# Mutating a minibinder against an Asn/Gln amidotransferase domain-containing protein

The starting design is a 70-residue minibinder with two helices, modelled against a mostly helical surface of a bacterial Asn/Gln amidotransferase domain-containing protein.

Target sequence: MALYDTLLADLKESMKAREERRTLVLRSLKSGILEKEITNRTGGERSEITDELVLEVITKAAKQRRDSLEQYRNAGRADLAEVEEQELAIIEAYLPKQLTKDEIEAIVSEVIAQTGASGMKDMGKVMGQLMPKVKGKADGKLVNTVVKEKLAP

Starting design: SKAEKELALILKVRGLQRGLELAPIKGSDRIEKSESGKTIKALNKAKEKTAKKFAKLIKKYKRELKRVQQ

Computed backbone of the complex, before any changes:
Amino acid sequence: MALYDTLLADLKESMKAREERRTLVLRSLKSGILEKEITNRTGGERSEITDELVLEVITKAAKQRRDSLEQYRNAGRADLAEVEEQELAIIEAYLPKQLTKDEIEAIVSEVIAQTGASGMKDMGKVMGQLMPKVKGKADGKLVNTVVKEKLAP
Amino acid sequence: SKAEKELALILKVRGLQRGLELAPIKGSDRIEKSESGKTIKALNKAKEKTAKKFAKLIKKYKRELKRVQQ
């Protein structure tokens, strides 16, 4: 079942169950997906709502909640941070399981070994092979940090 | 104060982001089912204009927020 179809079914269920926060989040994801599909159209032809398109929208929505959560916590507004955290948990249910730092380190070490990378001059080579393995599963900032630590200790 | 200014900017950015997410796609059923390229283009153009306005404001307030946080 396509990811978009799963999201639509969950939205319907959340409305029947009167899960107000979940309904609001899922409606916002649906709206963003439809808007991106419309933007992708050429000549009025419908474009396919692929899992890749859906994941792009969901990943962005999750990042926005993570950033806001951090900002609210740093501002001492735990009440507002809790709302973002609840929404983030709902959104993350649709994303692949995120890699831990240890898992990222293992993957990076493997790629460095496979490419023979020895320093920062090889950063692009390492990132090129690393991206398919971590795309959608890891924060790009953390991945970059780990690669830099391994290449220039 | 600096703390009050910082929080106000955080709230403005977040409010604009939520506005973009929650703004209804009026006529969304028509858009999904429409086969007319001209009708779809006209509807997309109006929504694209509003989204561009919000995106510009988000960028503006994010830059100001960053300056306040330094």

Binder helix 1 makes most of the contacts. Its Leu7, Ile10 and Leu11 lie against a patch formed by target Gln71, Tyr72 and Arg77. Salt bridges follow along the helix: binder Arg14 pairs with target Glu84, binder Arg18 with target Glu84 and Glu87, and binder Glu21 with target Arg65. From helix 2, binder Ile40 and Asn44 rest on target Arg41 and Ile38, respectively.

Every structure and binding outcome here comes from prediction, and none from measurement. All mutations are in the binder, and each step is compared with the baseline, the best design so far.

## Step 1: Leu11→Glu and Asn44→Glu

With Leu11→Glu and Asn44→Glu in place, the binder is predicted to hold the target about as before. Position 11 gives up most of its packing on target Tyr72, and position 44 only grazes target Ile38 and Arg41. Binder Leu7 now reaches target Tyr72, which may compensate. Neither mutation is kept.

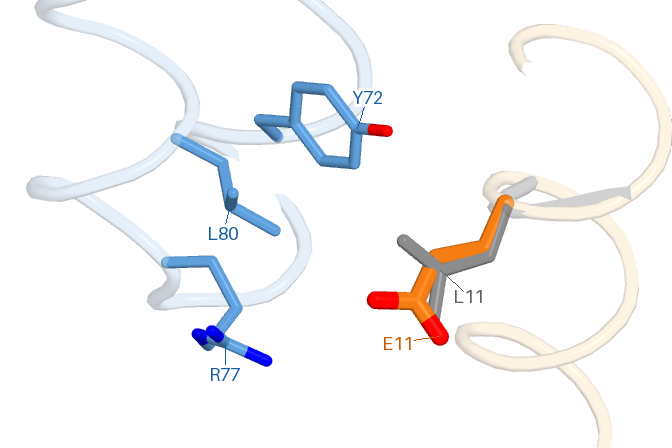
Leu11→Glu beside target Tyr72, Arg77 and Leu80, with the old side chain gray, the new one orange and target residues blue. These views use one predicted model apiece and draw its polar contacts as dashes; a bond that most other predictions lack is treated as absent in the text.

## Step 2: Ile31→Leu and Ser34→Gly

Predicted engagement of the target stays essentially unchanged with Ile31→Leu and Ser34→Gly. Leucine, similar in size and hydrophobicity to isoleucine, maintains the contact with target Ile38. Binder position 34 sits in a loop and makes no lasting contact either way. The baseline stands.

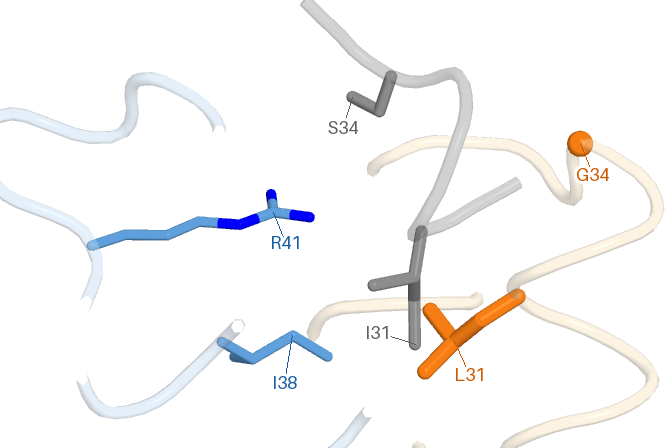
Ile31→Leu and Ser34→Gly, shown with target Ile38 and Arg41.

## Step 3: Arg14→Leu and Ile31→Glu

Arg14→Leu with Ile31→Glu appears to compromise predicted binding severely. The variant has no reliable placement on the target, so its contacts cannot be read. Leucine can supply neither the arginine's salt bridge to target Glu84 nor its hydrogen bond to target Ser68. That is a plausible cause, though a new charge beside hydrophobic target Ile38 may also contribute. Both mutations are dropped.

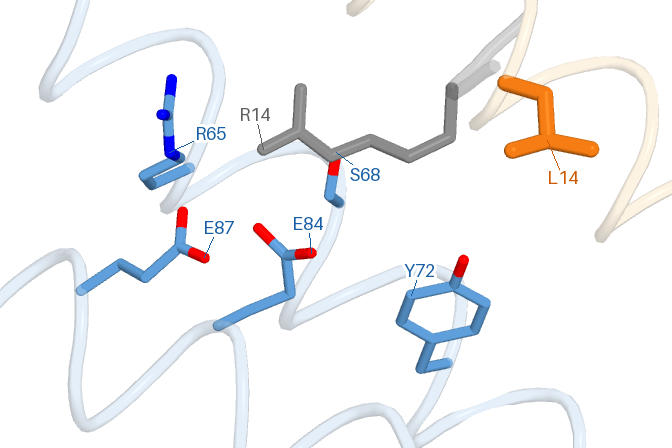
Arg14→Leu among target Arg65, Ser68, Tyr72, Glu84 and Glu87.

## Step 4: Leu11→Thr and Ile31→Arg

In the Leu11→Thr, Ile31→Arg variant, the modelled interaction is preserved. The smaller threonine only brushes target Tyr72, but binder Leu7 and Arg14 both gain contact with that ring. Position 31 lets go of target Ile38, suggesting that this contact is dispensable. The baseline is unchanged.

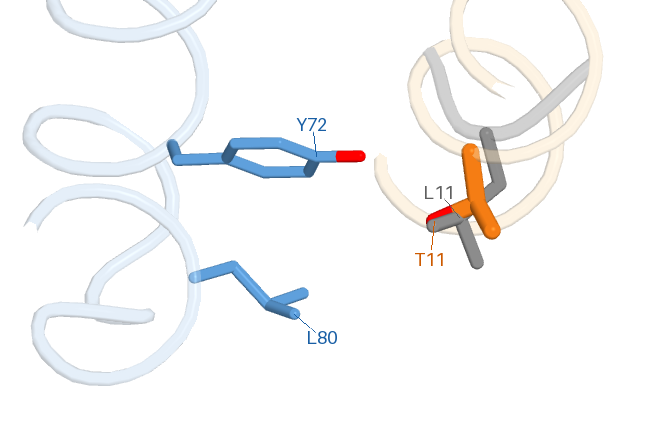
Leu11→Thr next to target Tyr72 and Leu80.

## Step 5: Leu22→Glu, Lys47→Leu and Leu65→Val

Assessed with Leu22→Glu, Lys47→Leu and Leu65→Val, the binder is predicted to fall far below the baseline. No dependable bound arrangement emerges, and the old contacts explain little. Binder Leu22 lightly touches target Leu24 and Ser28, binder Leu65 skims target Gln71, and binder Lys47 has no stable partner. A charge near target Leu24, or disturbed packing between the binder's helices, could be responsible. None is kept.

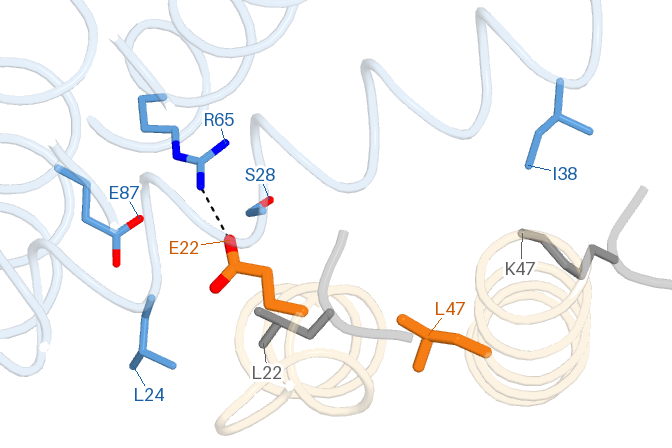
Leu22→Glu and Lys47→Leu, with target Leu24, Ser28, Ile38, Arg65 and Glu87.

## Step 6: Leu11→Lys, Ser34→Ala and Asn44→Glu

The Leu11→Lys, Ser34→Ala, Asn44→Glu variant behaves in prediction much like the baseline. The lysine trades packing on target Tyr72 for a position near the like charge of target Arg77, while binder Leu7 again covers the tyrosine. Neither of the other new side chains holds a target contact. The baseline stays.

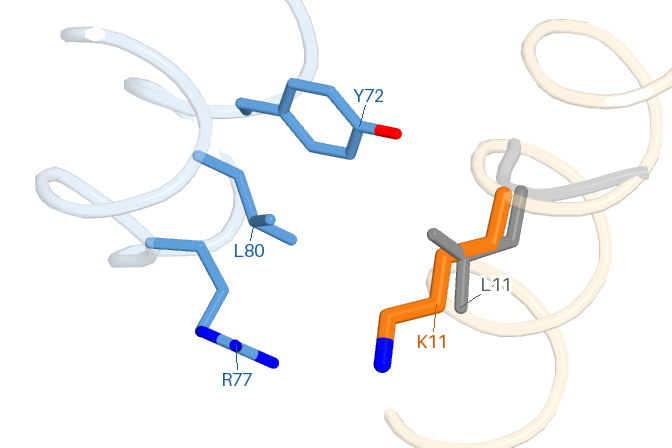
Leu11→Lys near target Tyr72, Arg77 and Leu80.

## Step 7: Arg18→His and Gly37→Ser

Once Arg18→His and Gly37→Ser are introduced, the binder is expected to bind more loosely. Histidine, shorter and mostly uncharged, loses the salt bridges to target Glu84 and Glu87. Binder Arg14 picks up target Glu87, apparently without making up the difference. Position 37 has no stable target contact before or after, so position 18 is the likelier cause. Both mutations are discarded.

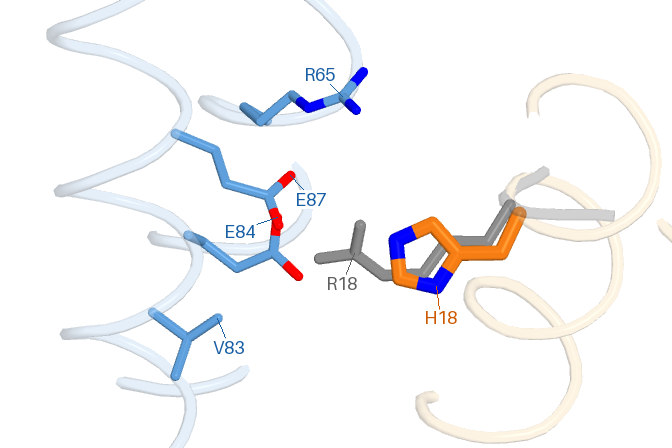
Arg18→His with target Arg65, Val83, Glu84 and Glu87.

## Step 8: Glu21→Ile and Ile25→Arg

Computed engagement wanes sharply with Glu21→Ile and Ile25→Arg. The binder's position on the target becomes uncertain. Isoleucine cannot pair with target Arg65, whose positive charge lies close to binder Arg14 and Arg18, so removing the glutamate may leave that repulsion unbalanced. The added arginine, replacing a residue that grazes target Ser31 and Glu35, may share the blame. Neither is retained.

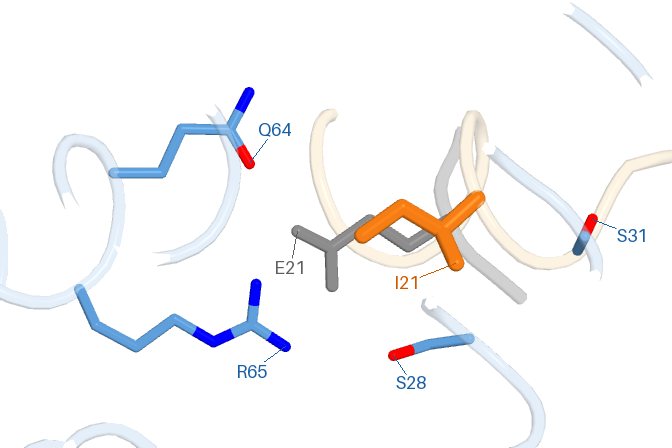
Glu21→Ile beside target Ser28, Ser31, Gln64 and Arg65.

## Step 9: Lys47→Met, Glu48→Leu and Ala55→Arg

Together, Lys47→Met, Glu48→Leu and Ala55→Arg appear to boost predicted binding. None of these helix 2 positions has a stable target contact beforehand. Now binder Leu48 lies against target Glu35 and binder Arg55 forms a salt bridge with it, while binder Met47 remains unengaged. Binder Arg14 and Glu21 also gain packing on target Tyr72 and Ser28, respectively.

Removing an acid and adding a base near a target glutamate makes electrostatic sense, but no single mutation can be credited. All three enter the baseline.

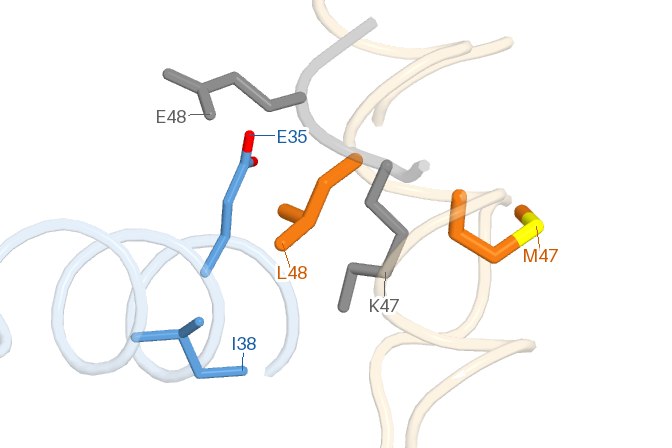
Lys47→Met and Glu48→Leu, shown with target Glu35 and Ile38.

## Step 10: Ile10→Phe, Leu11→Lys and Ala23→Val

In the Ile10→Phe, Leu11→Lys, Ala23→Val variant, predicted binding is maintained. The larger phenylalanine keeps target Gln71 and Tyr72 and also reaches target Ser68. The lysine again sits near target Arg77, and position 23 loses a backbone hydrogen bond to target Ser31. Binder Leu7 shifts from target Arg77 to target Tyr72 and Ala75. Gains and losses may cancel, and nothing is carried forward.

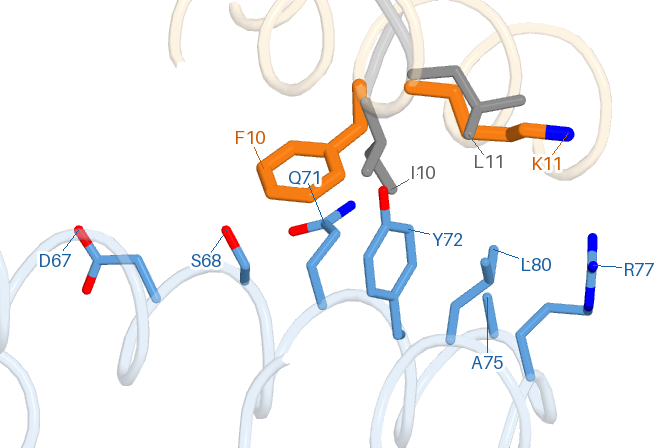
Ile10→Phe and Leu11→Lys amid target Ser68, Gln71, Tyr72, Ala75 and Arg77.

## Step 11: Asp29→Pro and Leu48→Met

Evaluated with Asp29→Pro and Leu48→Met, the binder is computed to perform like the baseline. Proline replaces a salt bridge to target Arg46 with simple packing. The flexible methionine keeps target Glu35 and extends to target Ile38. The exchange brings no clear benefit, so the step 9 design remains the baseline.

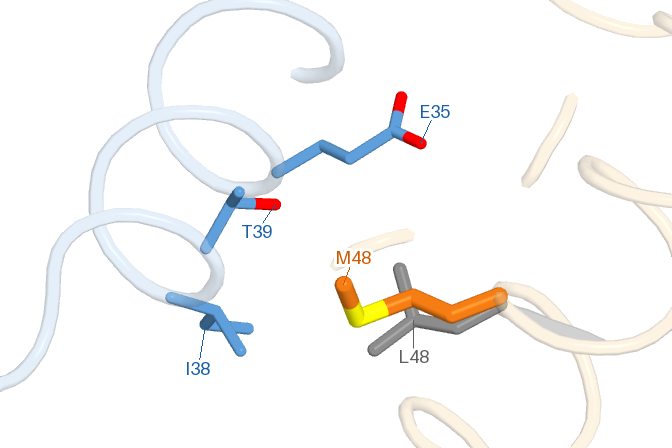
Leu48→Met beside target Glu35, Ile38 and Thr39.

## Step 12: Asn44→Glu and Glu64→Lys

The Asn44→Glu, Glu64→Lys variant is modelled as an improved binder. Where the asparagine only skims target Ile38, the longer glutamate rests on it and forms salt bridges with target Arg41 and Arg46. Helix 1 gains contacts too: binder Leu22 meets target Leu24, and binder Asp29 and Glu32 pair with target Arg27 and Lys30, respectively.

Binder Lys64 has no stable target contact, which points toward Glu44. Yet the same glutamate forms no bridges in steps 1 and 6, so its value probably depends on the surrounding sequence. Both mutations join the baseline.

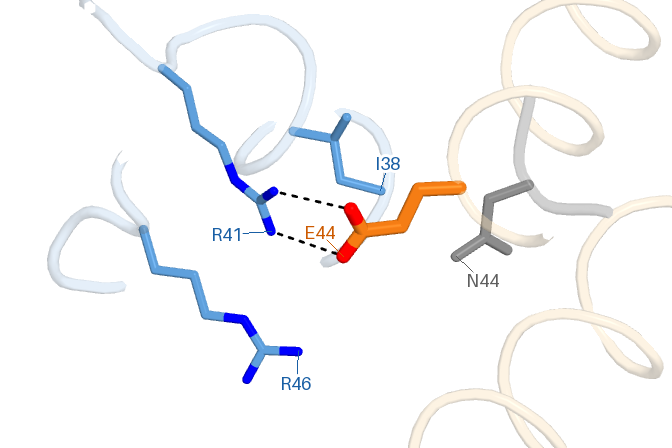
Asn44→Glu with target Ile38, Arg41 and Arg46.

## Step 13: Glu21→Val, Ile31→Asp and Arg55→Tyr

With Glu21→Val, Ile31→Asp and Arg55→Tyr, the binder is predicted to bind far more loosely. It cannot be placed on the target with confidence. The mutations remove the charges that pair with target Arg65 and Glu35, whereas binder Ile31 has only a glancing contact with target Arg46 to lose. The parallel with step 8 implicates binder Glu21 without isolating it. All three are dropped.

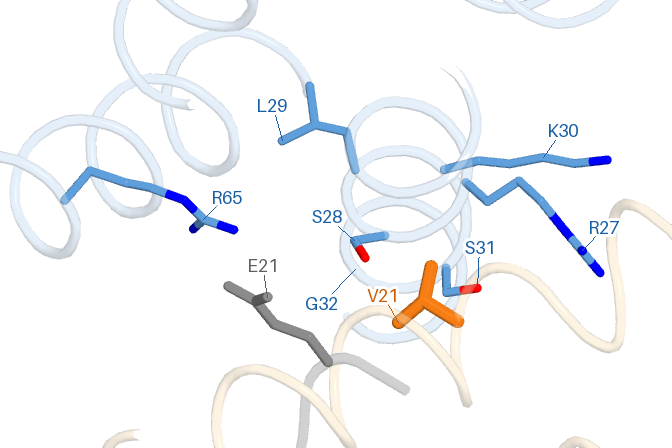
Glu21→Val, with the variant laid onto the earlier design's pose, near target Arg27, Ser28, Ser31 and Arg65.

## Step 14: Ile10→Leu, Ile25→Asn and Asp29→Glu

Modelled engagement holds roughly steady with Ile10→Leu, Ile25→Asn and Asp29→Glu. The leucine keeps target Gln71 but loses target Tyr72, and the glutamate does not sustain the salt bridge to target Arg27. The asparagine stays against that arginine and adds hydrogen bonding to target Ser31, perhaps offsetting these losses. The baseline is retained.

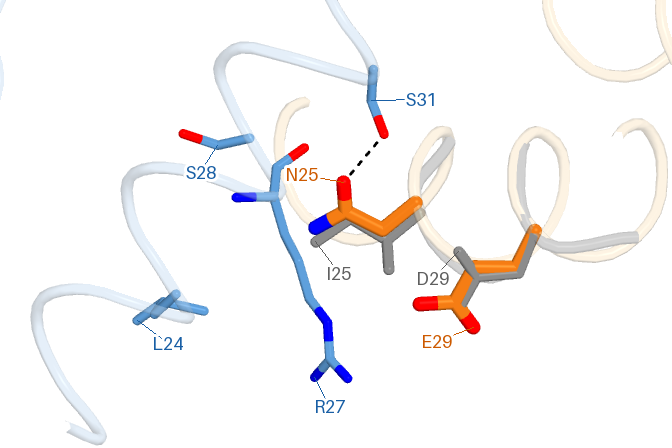
Ile25→Asn and Asp29→Glu alongside target Leu24, Arg27, Ser28 and Ser31.

## Step 15: Gly27→Phe, Leu48→Glu and Arg55→Ala

Gly27→Phe, Leu48→Glu and Arg55→Ala together appear neutral for predicted binding. The phenylalanine finds no steady partner, position 48 only brushes target Glu35 and Thr39, and position 55 loses its salt bridge. Binder Ala51 now rests on target Glu35.

Two of the step 9 mutations are thus reversed at no evident cost, which the contacts do not readily explain. Binder Leu48 and Arg55 seem dispensable in this setting, though they remain in the unchanged baseline.

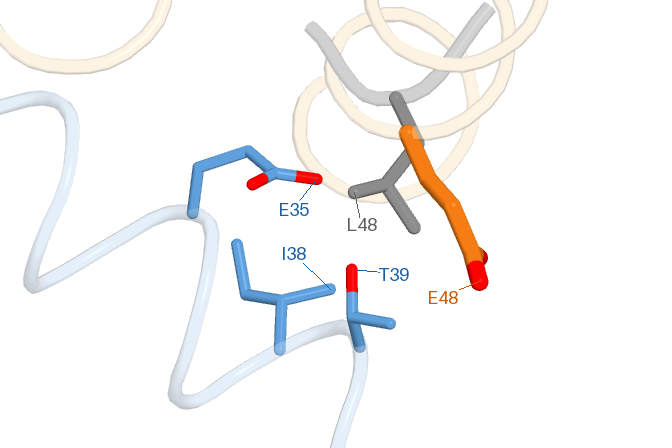
Leu48→Glu near target Glu35, Ile38 and Thr39.

## Step 16: Ile10→Ala, Gln17→Asn and Glu44→Asn

In the Ile10→Ala, Gln17→Asn, Glu44→Asn variant, the predicted interaction is greatly weakened. Position 44 still touches target Ile38 but no longer bridges to target Arg41 and Arg46. The alanine loses target Tyr72, while position 17 keeps target Gln64.

Binder Arg14 also loses its hydrogen bonds to target Gln64 and Ser68 while gaining target Glu87, and binder Arg18 releases target Glu84. The damage may therefore be spread across the interface. None of the mutations is kept.

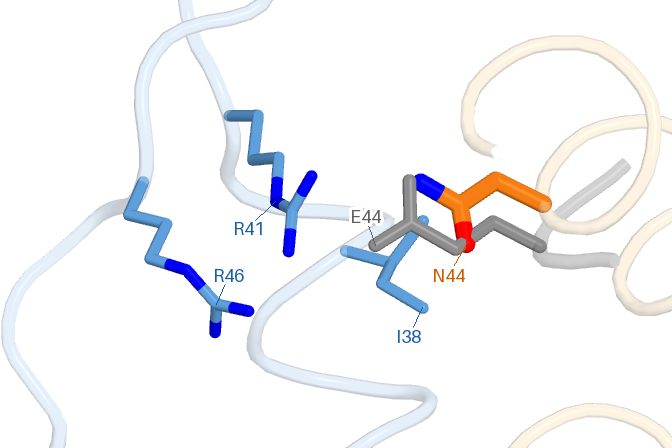
Glu44→Asn with target Ile38, Arg41 and Arg46.

## Step 17: Arg14→His and Glu44→Lys

Assessed with Arg14→His and Glu44→Lys, the binder is predicted to underperform the baseline by a wide margin. Histidine packs and hydrogen-bonds with target Tyr72 and Glu84, but lacks the arginine's salt bridge and its hydrogen bonds to target Gln64 and Ser68. Lysine keeps target Ile38 but cannot pair with target Arg41 or Arg46. Packing survives at both positions, so lost charge pairing is a likely explanation. Both mutations are discarded.

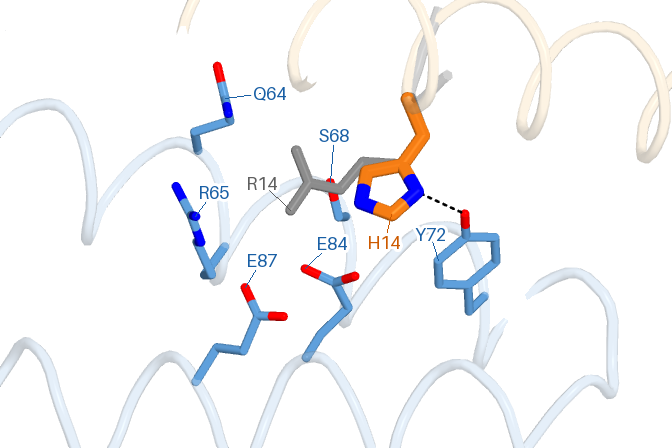
Arg14→His among target Gln64, Arg65, Ser68, Tyr72, Glu84 and Glu87.

## The design with Asn44→Glu, Lys47→Met, Glu48→Leu, Ala55→Arg and Glu64→Lys

The step 12 design, carrying the mutations of steps 9 and 12, is the best of the series. It ranks far above the start in predicted binding, and its interface is modelled with confidence.

Final design: SKAEKELALILKVRGLQRGLELAPIKGSDRIEKSESGKTIKALEKAMLKTAKKFRKLIKKYKRKLKRVQQ

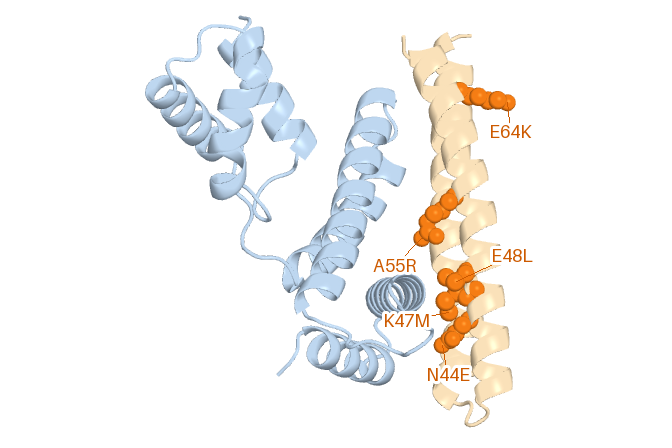
The whole final complex, with the target pale blue, the binder pale orange and side chains that differ from the start as orange spheres.

## What this target wants from a binder

The predictions favor charges matched to each patch of the target, although every step combines mutations and individual roles are inferred. On helix 1, they favor arginines at binder positions 14 and 18, long enough to reach the acidic patch of target Glu84 and Glu87, and a glutamate at 21 to pair with target Arg65. On helix 2, they favor a glutamate at 44, provided it can reach target Arg41 and Arg46.

Around these pairs, they favor a sizeable hydrophobic residue at binder position 10, near target Gln71 and Tyr72, and, more tentatively, leucine at 22 against target Leu24. Binder Met47, Leu48 and Arg55 help as a group near target Glu35, though the last two appear replaceable. Binder positions 11, 29 and 34 tolerate varied side chains.

The changes to avoid are those seen in the variants predicted to bind worse: replacing either central arginine, putting a hydrophobic residue at 21 or an acid at 22, and neutralizing or reversing the charge at 44 once its bridges have formed. Alanine at 10, arginine at 25 and acids at 31 also warrant caution, though each appears only alongside other likely causes.